# Shaping a minibinder for diaminobutyrate--2-oxoglutarate transaminase

The target is bacterial diaminobutyrate--2-oxoglutarate transaminase, and the starting design is an 82-residue minibinder with three helices.

Target sequence: MAAGLATLRFIKEQELPERARLLGERLQHRLDALADRQDCIGDVRGLGLMVGVEIVDGREQPDRLGHIPASPRLAAQIQQECLKCGLILEVGGRHSSVIRFLPPLIITEEQVDEIIDRFSEAVQAAREALSC

Starting design: SSFLEERGEELYALADEILEALPPDEAERSFVEVFLLFNDEIYAELGGPFFPPTPEALEAYRIMSEVIDYFEDKLDYKRRHQ

The predicted pose of the binder on its target:
């Protein structure tokens, strides 16, 4: 694939598939629900199927701006637990505390649900492993 | 692998071109569209990383995540100086 403005114009003339939008919304809604149950899950954000979740130290109180400190140690443990159950994700962001989900456009709703189920189990296992 | 190295280099180059050519909100949308196409090409070539992950899939996700970090840092700078 050649780089350049002509490539960008071609890509912009294609619509982001409706499927990616709907499945990304499903993924984010499920992650928001998990965040309500797990205080180590901070911001959930994304566009389409490119979704990120910030991992925070849930034992800390928010500061005056509502920020809870990032927890890169827990994020790394969650990644390790995900890999044990076959779920690939990467940790990124300025504090190495953002977990990224990068599923393909052909993913099904059932696979989105399975991703979240595995992620939820990994979060719980990681918190138990680190006693937090 | 040379496939993943080439895709990563192309994505970095496209990220730079997008950031140069477009205002921040449009740049973000354009990058997401480009990124999703590259992600699908990688899945098609490597056979999907859900179960079980392969070393190539893990390397691909590392590369893709690094490009996202790069783009987000540059986008944040652009927004602050908009």
């Amino acid at each position: 694939m050649a780089a350049g403005l002509a490539t960008l114009r071609f890509i912009k003339e294609q619509e982001l598939p409706e499927r990616a939008r709907l499945l990304g919304e499903r993924l984010q809604h499920r992650l928001d629900a998990l965040a309500d149950r797990q205080d180590c899950i901070g911001d959930v954000r994304g566009l389409g199927l490119m979704v990120g979740v910030e991992i925070v130290d849930g034992r800390e109180q928010p500061d005056r701006l509502g920020h809870i400190p990032a927890s890169p140690r827990l994020a790394a443990q969650i990644q390790q637990e995900c890999l044990k159950c076959g779920l690939i994700l990467e940790v990124g962001g300025r504090h190495s505390s953002v977990i990224r989900f990068l599923p393909p456009l052909i993913i099904t709703e059932e696979q989105v649900d399975e991703i979240i189920d595995r992620f939820s189990e990994a979060v719980q296992a990681a918190r138990e492993a680190l006693s937090c | 692998s040379s496939f993943l190295e080439e895709r990563g280099e192309e994505l970095y180059a496209l990220a730079d071109e997008i950031l140069e050519a477009l205002p921040p909100d449009e740049a973000e949308r354009s990058f997401v569209e480009v990124f999703l196409l590259f992600n699908d090409e990688i899945y098609a070539e490597l056979g999907g990383p859900f179960f079980p992950p392969t070393p190539e899939a893990l390397e691909a996700y590392r590369i893709m995540s690094e490009v996202i970090d790069y783009f987000e840092d540059k986008l944040d700078y652009k927004r602050r100086h908009q």

All structures and outcomes here are computed rather than measured, with each effect judged by how the predicted interfaces score against one another.

The binder's helix 1 rests against target G4 and L8. Helix 2 crosses a nonpolar surface that includes target I11, L16, L47 and M50, and hydrogen-bonds to the backbone of target L102, P103 and L105. The following loop lies near target G86 and I88, while helix 3 runs past target E90 and forms salt bridges with target R94 and R100.

Substitutions are always in the binder. Each variant is compared with the parent sequence, meaning the best design so far.

## The helix flanks and connecting loop

What does R62L do in helix 3?

The variant is inferior by the score and is dropped. Binder R62 only grazes target E90, yet with leucine the binder can no longer be placed reliably. The positive charge may complement that glutamate, although so faint a contact explains little.

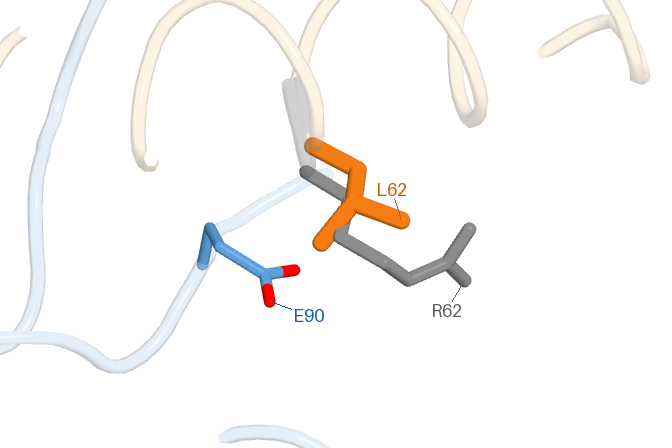
R62L near target E90, with the old side chain gray, the new one orange and the target's residues blue. Dashes in these pictures mark polar contacts in a single prediction; the discussion ignores those that don't recur across predictions.

How does A21T, in helix 1, compare?

It scores about level with the parent sequence, which stays. The alanine brushes target L5, whereas threonine has no lasting contact, and binder E17 now settles against L5. The position appears to contribute little in this pose.

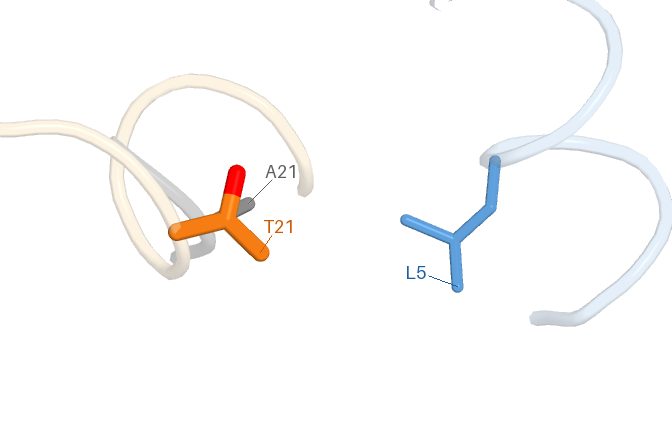
A21T shown with target L5.

What happens when Y43K, R62A and M64K come together?

The score finds this combination inferior, and it is set aside. Binder Y43, in helix 2, had rested on target P104 and hydrogen-bonded to the L102 backbone. In helix 3, R62 and M64 had only skimmed target E90 and L102, respectively. The variant has no dependable docking arrangement. Lysines may suit the nonpolar surface poorly, but no single substitution can be blamed.

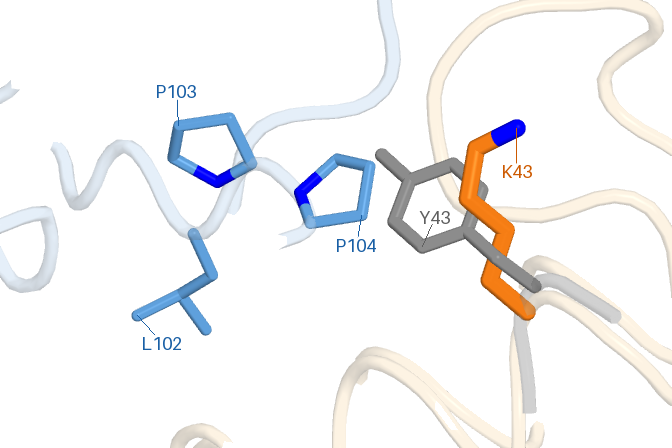
Y43K beside target L102, P103 and P104.

How does the design respond to R62Y?

Tyrosine gives an inferior score, so arginine stays. The light touch on target E90 gives way to an uncertain placement of the whole binder. Every variant lacking R62 has lost ground, which suggests that its charge or its role in the helix matters more than its contacts reveal.

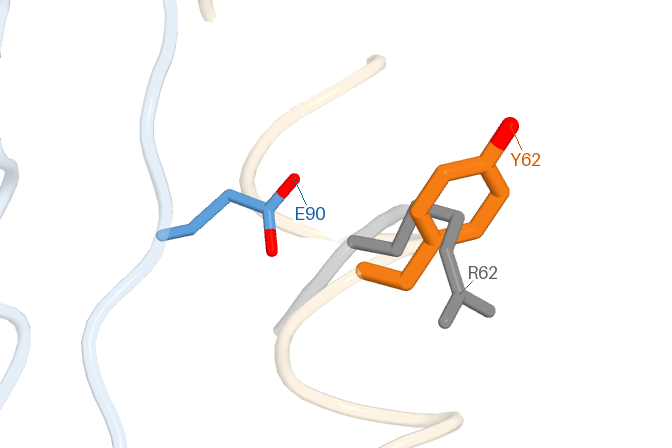
R62Y shown with target E90.

What is the effect of F50T in the loop?

By the score it is inferior, and the parent sequence stands. Binder F50 lies against target P103, P104 and I115, and with threonine the prediction finds no convincing pose. A short, polar side chain probably cannot cover this hydrophobic patch as a phenyl ring does.

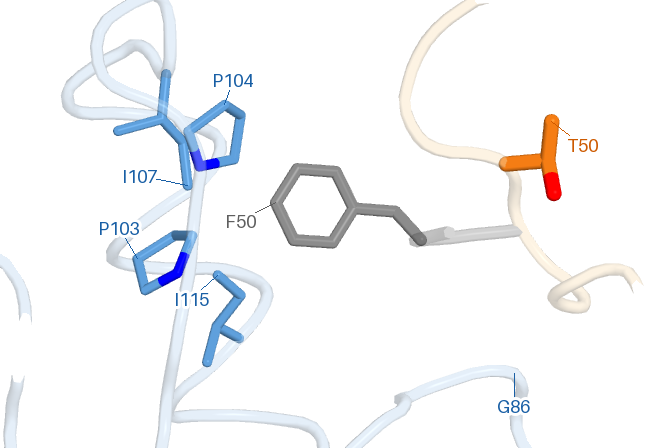
F50T, with the variant laid onto the earlier design's pose, among target G86, P103, P104, I107 and I115.

## The contact faces of helices 2 and 3

What follows from L36Q in helix 2?

The variant is far superior by the score and becomes the parent sequence. Leucine leaned on target L16, whereas glutamine lies against target L49 and hydrogen-bonds to the backbone of target P103. Binder F31 also comes to rest on target M50. The amide probably helps by satisfying a backbone group, which leucine's side chain cannot do.

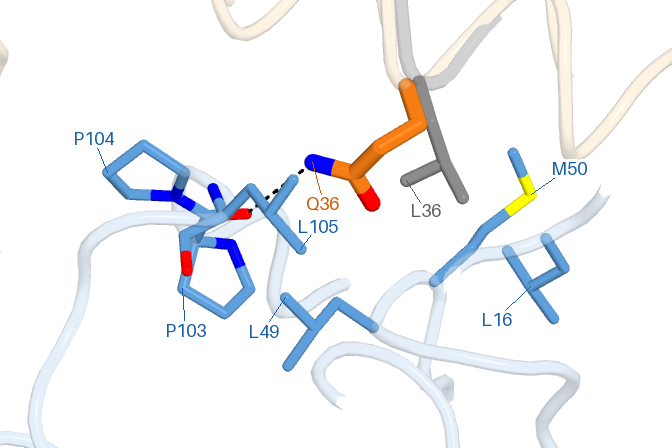
L36Q among target L16, L49, M50, P103, P104 and L105.

How does Y61K fare in helix 3?

The score is essentially unchanged, and tyrosine is retained. Its ring contacts target I88, E90 and L102. Lysine still lies along I88 and E90 and hydrogen-bonds to the L102 backbone, while binder D69 gains contact with target G92. A long chain with a polar tip seems able to stand in for the ring.

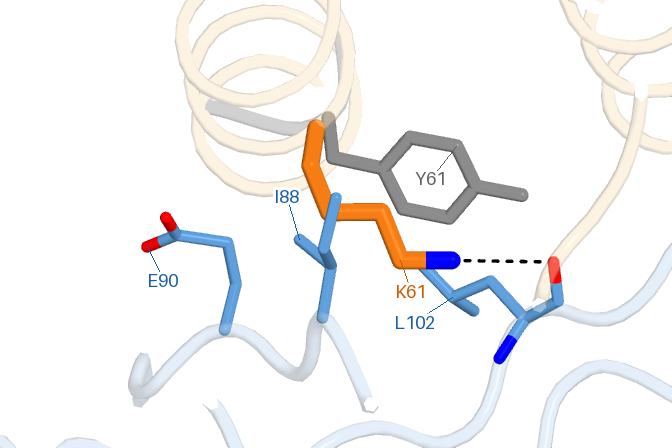
Y61K beside target I88, E90 and L102.

What comes of D40V in helix 2?

This substitution proves far inferior by the score and is discarded. Both side chains touch target P104 and L105, but only aspartate hydrogen-bonds to the L105 backbone. Binder Q36 also rearranges, and E33 loses its packing against target L16. The likely lesson is that this backbone needs a polar partner, even amid hydrophobic side chains.

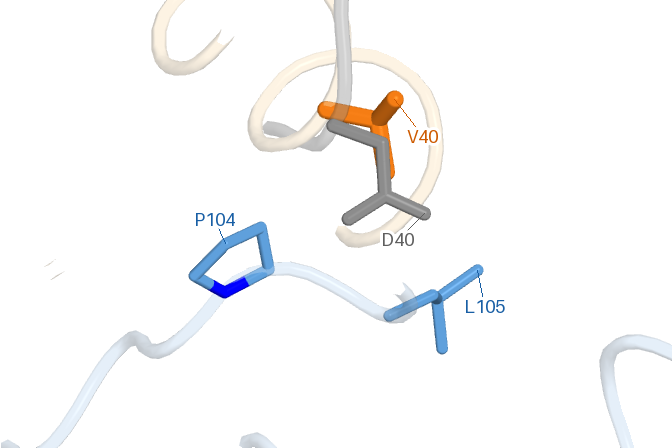
D40V next to target P104 and L105.

How do L37E, N39V and E45Y perform together in helix 2?

They yield an inferior score, so the parent sequence is unchanged. Position 37 still contacts target F10, and position 45 has no regular partner before or after. Binder N39 had hydrogen-bonded to the backbone of target L102 and P103, which valine merely brushes. Binder F31 and V32 also lose target M50. The missing amide is a plausible cause, though this variant does not isolate it.

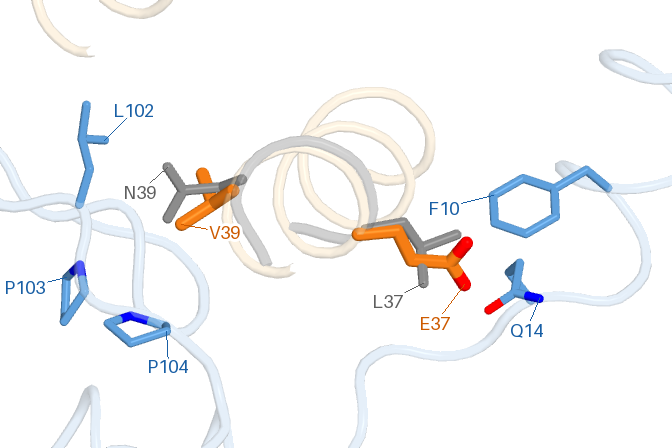
N39V and L37E with target F10, Q14, L102, P103 and P104.

What results from V32I, L37Y and D73H?

The score rates the trio far inferior, and none is kept. In helix 2, isoleucine preserves valine's contacts with target L47 and M50, while position 37 shifts from target F10 to I11. In helix 3, histidine gives up the aspartate's salt bridge to target R94. Binder F31 also leaves target M50. Added bulk or lost charge could be responsible, and the effects cannot be separated.

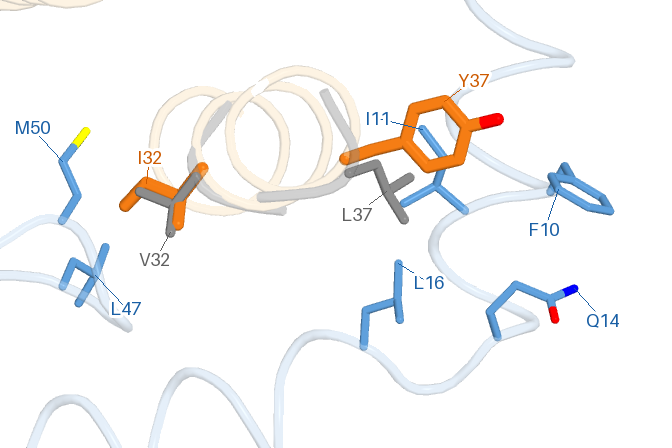
V32I and L37Y with target F10, I11, Q14, L16, L47 and M50.

## Around the target's first helix and strand edges

Where do E33Q, P53V and S65N take the design?

The combination is superior by the score, and all three substitutions enter the parent sequence. In helix 2, binder Q33 keeps contact with target L16, adds I11, and hydrogen-bonds to the backbone of Q14 and E15 instead of L16. In the loop, V53 touches target G86 and I88, where proline touched L83 and I88. In helix 3, N65 retains serine's contact with target E90 and side-chain hydrogen bond to R100, and also reaches the backbone of target V91. Any of these could contribute.

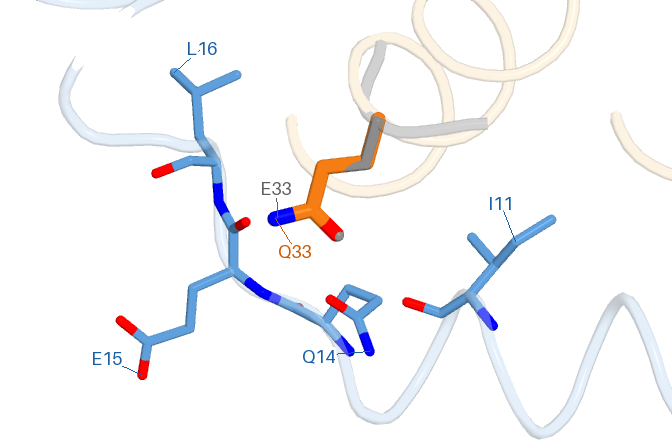
E33Q beside target I11, Q14, E15 and L16.

What does L37E do on its own?

It earns a superior score and is carried forward. Leucine, now against target I11, gives way to a glutamate that only skims target F10. Binder F51 gains contact with target L87 and a backbone-to-backbone hydrogen bond with G86, while Q33 loses its bond to target E15. The benefit may be indirect, through a better-seated loop. The earlier setback involving L37E therefore probably reflects its companion substitutions or the different parent sequence.

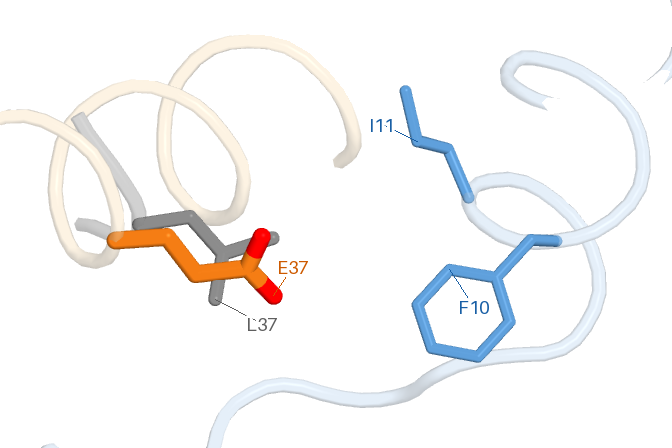
L37E near target F10 and I11.

## The loop between helices 2 and 3

What does V53D change?

The result is far inferior by the score, so valine remains. It nestles against target L83, G86 and I88, whereas aspartate hardly reaches I88. Binder P49 also loses its backbone hydrogen bond with I88, and F50 loses target L89. Proline and valine both fit this nonpolar site, so a charge here probably unsettles the loop.

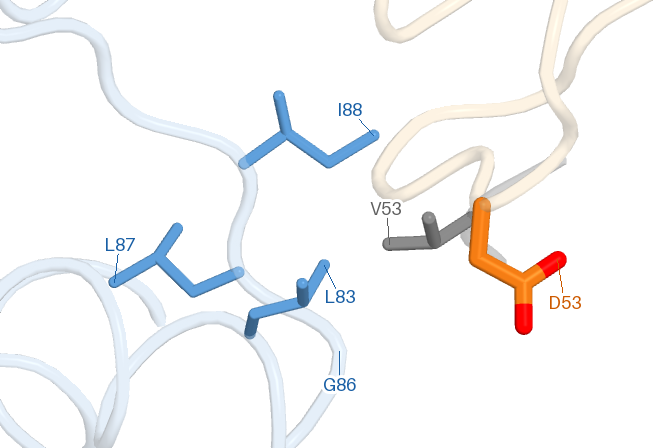
V53D among target L83, G86, L87 and I88.

How does a variant with P49E, F51Y and E72R compare?

It is inferior by the score and goes no further. Binder P49 had touched target I88 and P104 and bonded to the I88 backbone, but glutamate holds no stable contact. Tyrosine at 51 keeps target L87 and I115 and adds I88, yet loses Q111, E114, R118 and the bond to G86. In helix 3, E72R replaces a salt bridge to target R100 with a faint contact between like charges. Each change could be costly, and their shares are unknown.

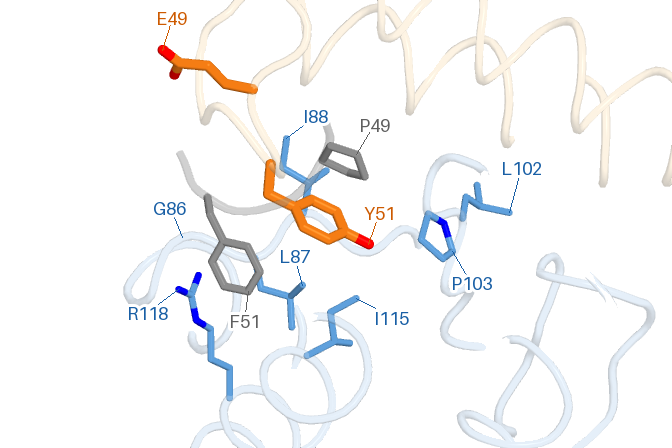
F51Y and P49E with target G86, L87, I88, L102, P103, I115 and R118.

## Along helix 2

What happens when Q33E restores the starting residue?

The score barely moves, and the parent sequence keeps glutamine. Binder Q33 by now only grazes target Q14, E15 and L16, while glutamate lies against E15 and L16 and hydrogen-bonds to the E15 backbone. Either seems acceptable, which suggests that the earlier three-way gain owed more to P53V, S65N or both.

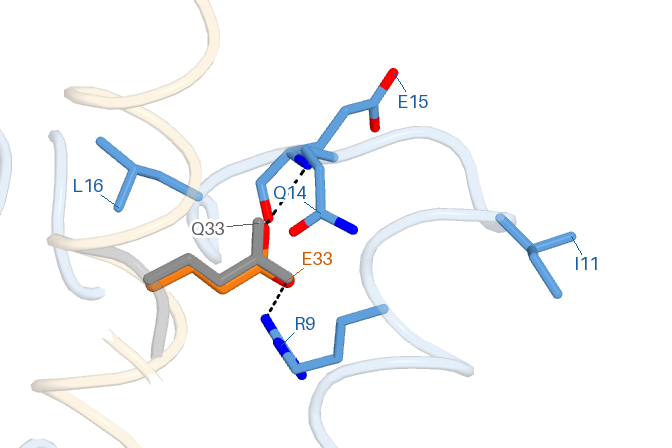
Q33E with target R9, I11, Q14, E15 and L16.

What is the joint effect of F35Y, E37F and L58F?

A far inferior score rules this variant out. Tyrosine at 35 keeps target M50 and L102, F37 presses on target I11, and position 58, in helix 3, moves from target I88 to L83. Binder Q36 loses its hydrogen bond to target P103, and F50 loses target L89. The larger side chains may crowd the interface. Both variants with an aromatic ring at 37 fare poorly, but each carries other substitutions.

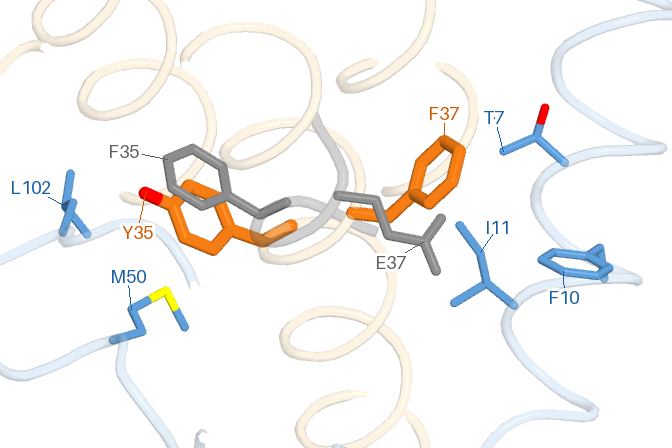
F35Y and E37F with target T7, F10, I11, M50 and L102.

How does Y43M affect the design?

Methionine is far inferior by the score and is not adopted. Binder Y43 spans target P104 and I106, while methionine reaches only P104. Binder P49 loses its bond to target I88, and F50 loses target L89 and P103. The rigid ring may brace the adjoining loop, an inference consistent with the decline of the variant containing Y43K.

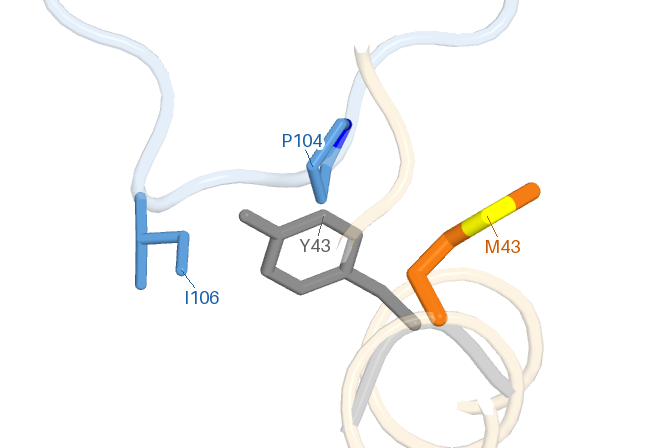
Y43M beside target P104 and I106.

## What the target wants from a binder

The best design carries E33Q, L36Q, L37E, P53V and S65N. It is far superior to the start by the score, and its interface is predicted with confidence, although real binding is untested.

Final design: SSFLEERGEELYALADEILEALPPDEAERSFVQVFQEFNDEIYAELGGPFFPVTPEALEAYRIMNEVIDYFEDKLDYKRRHQ

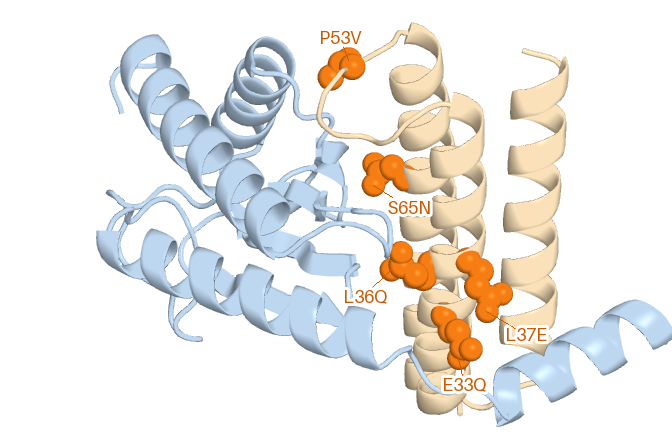
The whole final complex, with the target pale blue, the binder pale orange and side chains that differ from the start as orange spheres.

The predictions favor polar side chains on helix 2 that pair with the backbone of target L102, P103 and L105. Binder Q36 and D40 have the clearest support, and N39 fits the same pattern. Around them, binder F31, V32 and F35 cover target M50, and the ring of Y43 lies across target P104 and I106.

In the loop, the predictions favor hydrophobic residues. Binder F50 and F51 cover the patch around target L87 and I115, V53 rests by target L83 and I88, and the backbones of P49 and F51 bond to target I88 and G86. On helix 3, binder N65, D69 and E72 offer polar and acidic partners to target R100, though none was tested alone. R62 appears worth keeping despite its faint contact.

Glutamate is preferred to leucine at binder position 37, while positions 21, 33 and 61 tolerate the alternatives tried. The predictions argue against removing the rings at 43 and 50, placing an acid at 53 or making 40 nonpolar. With less certainty, they also disfavor aromatic bulk at 37 and a positive charge facing target R100.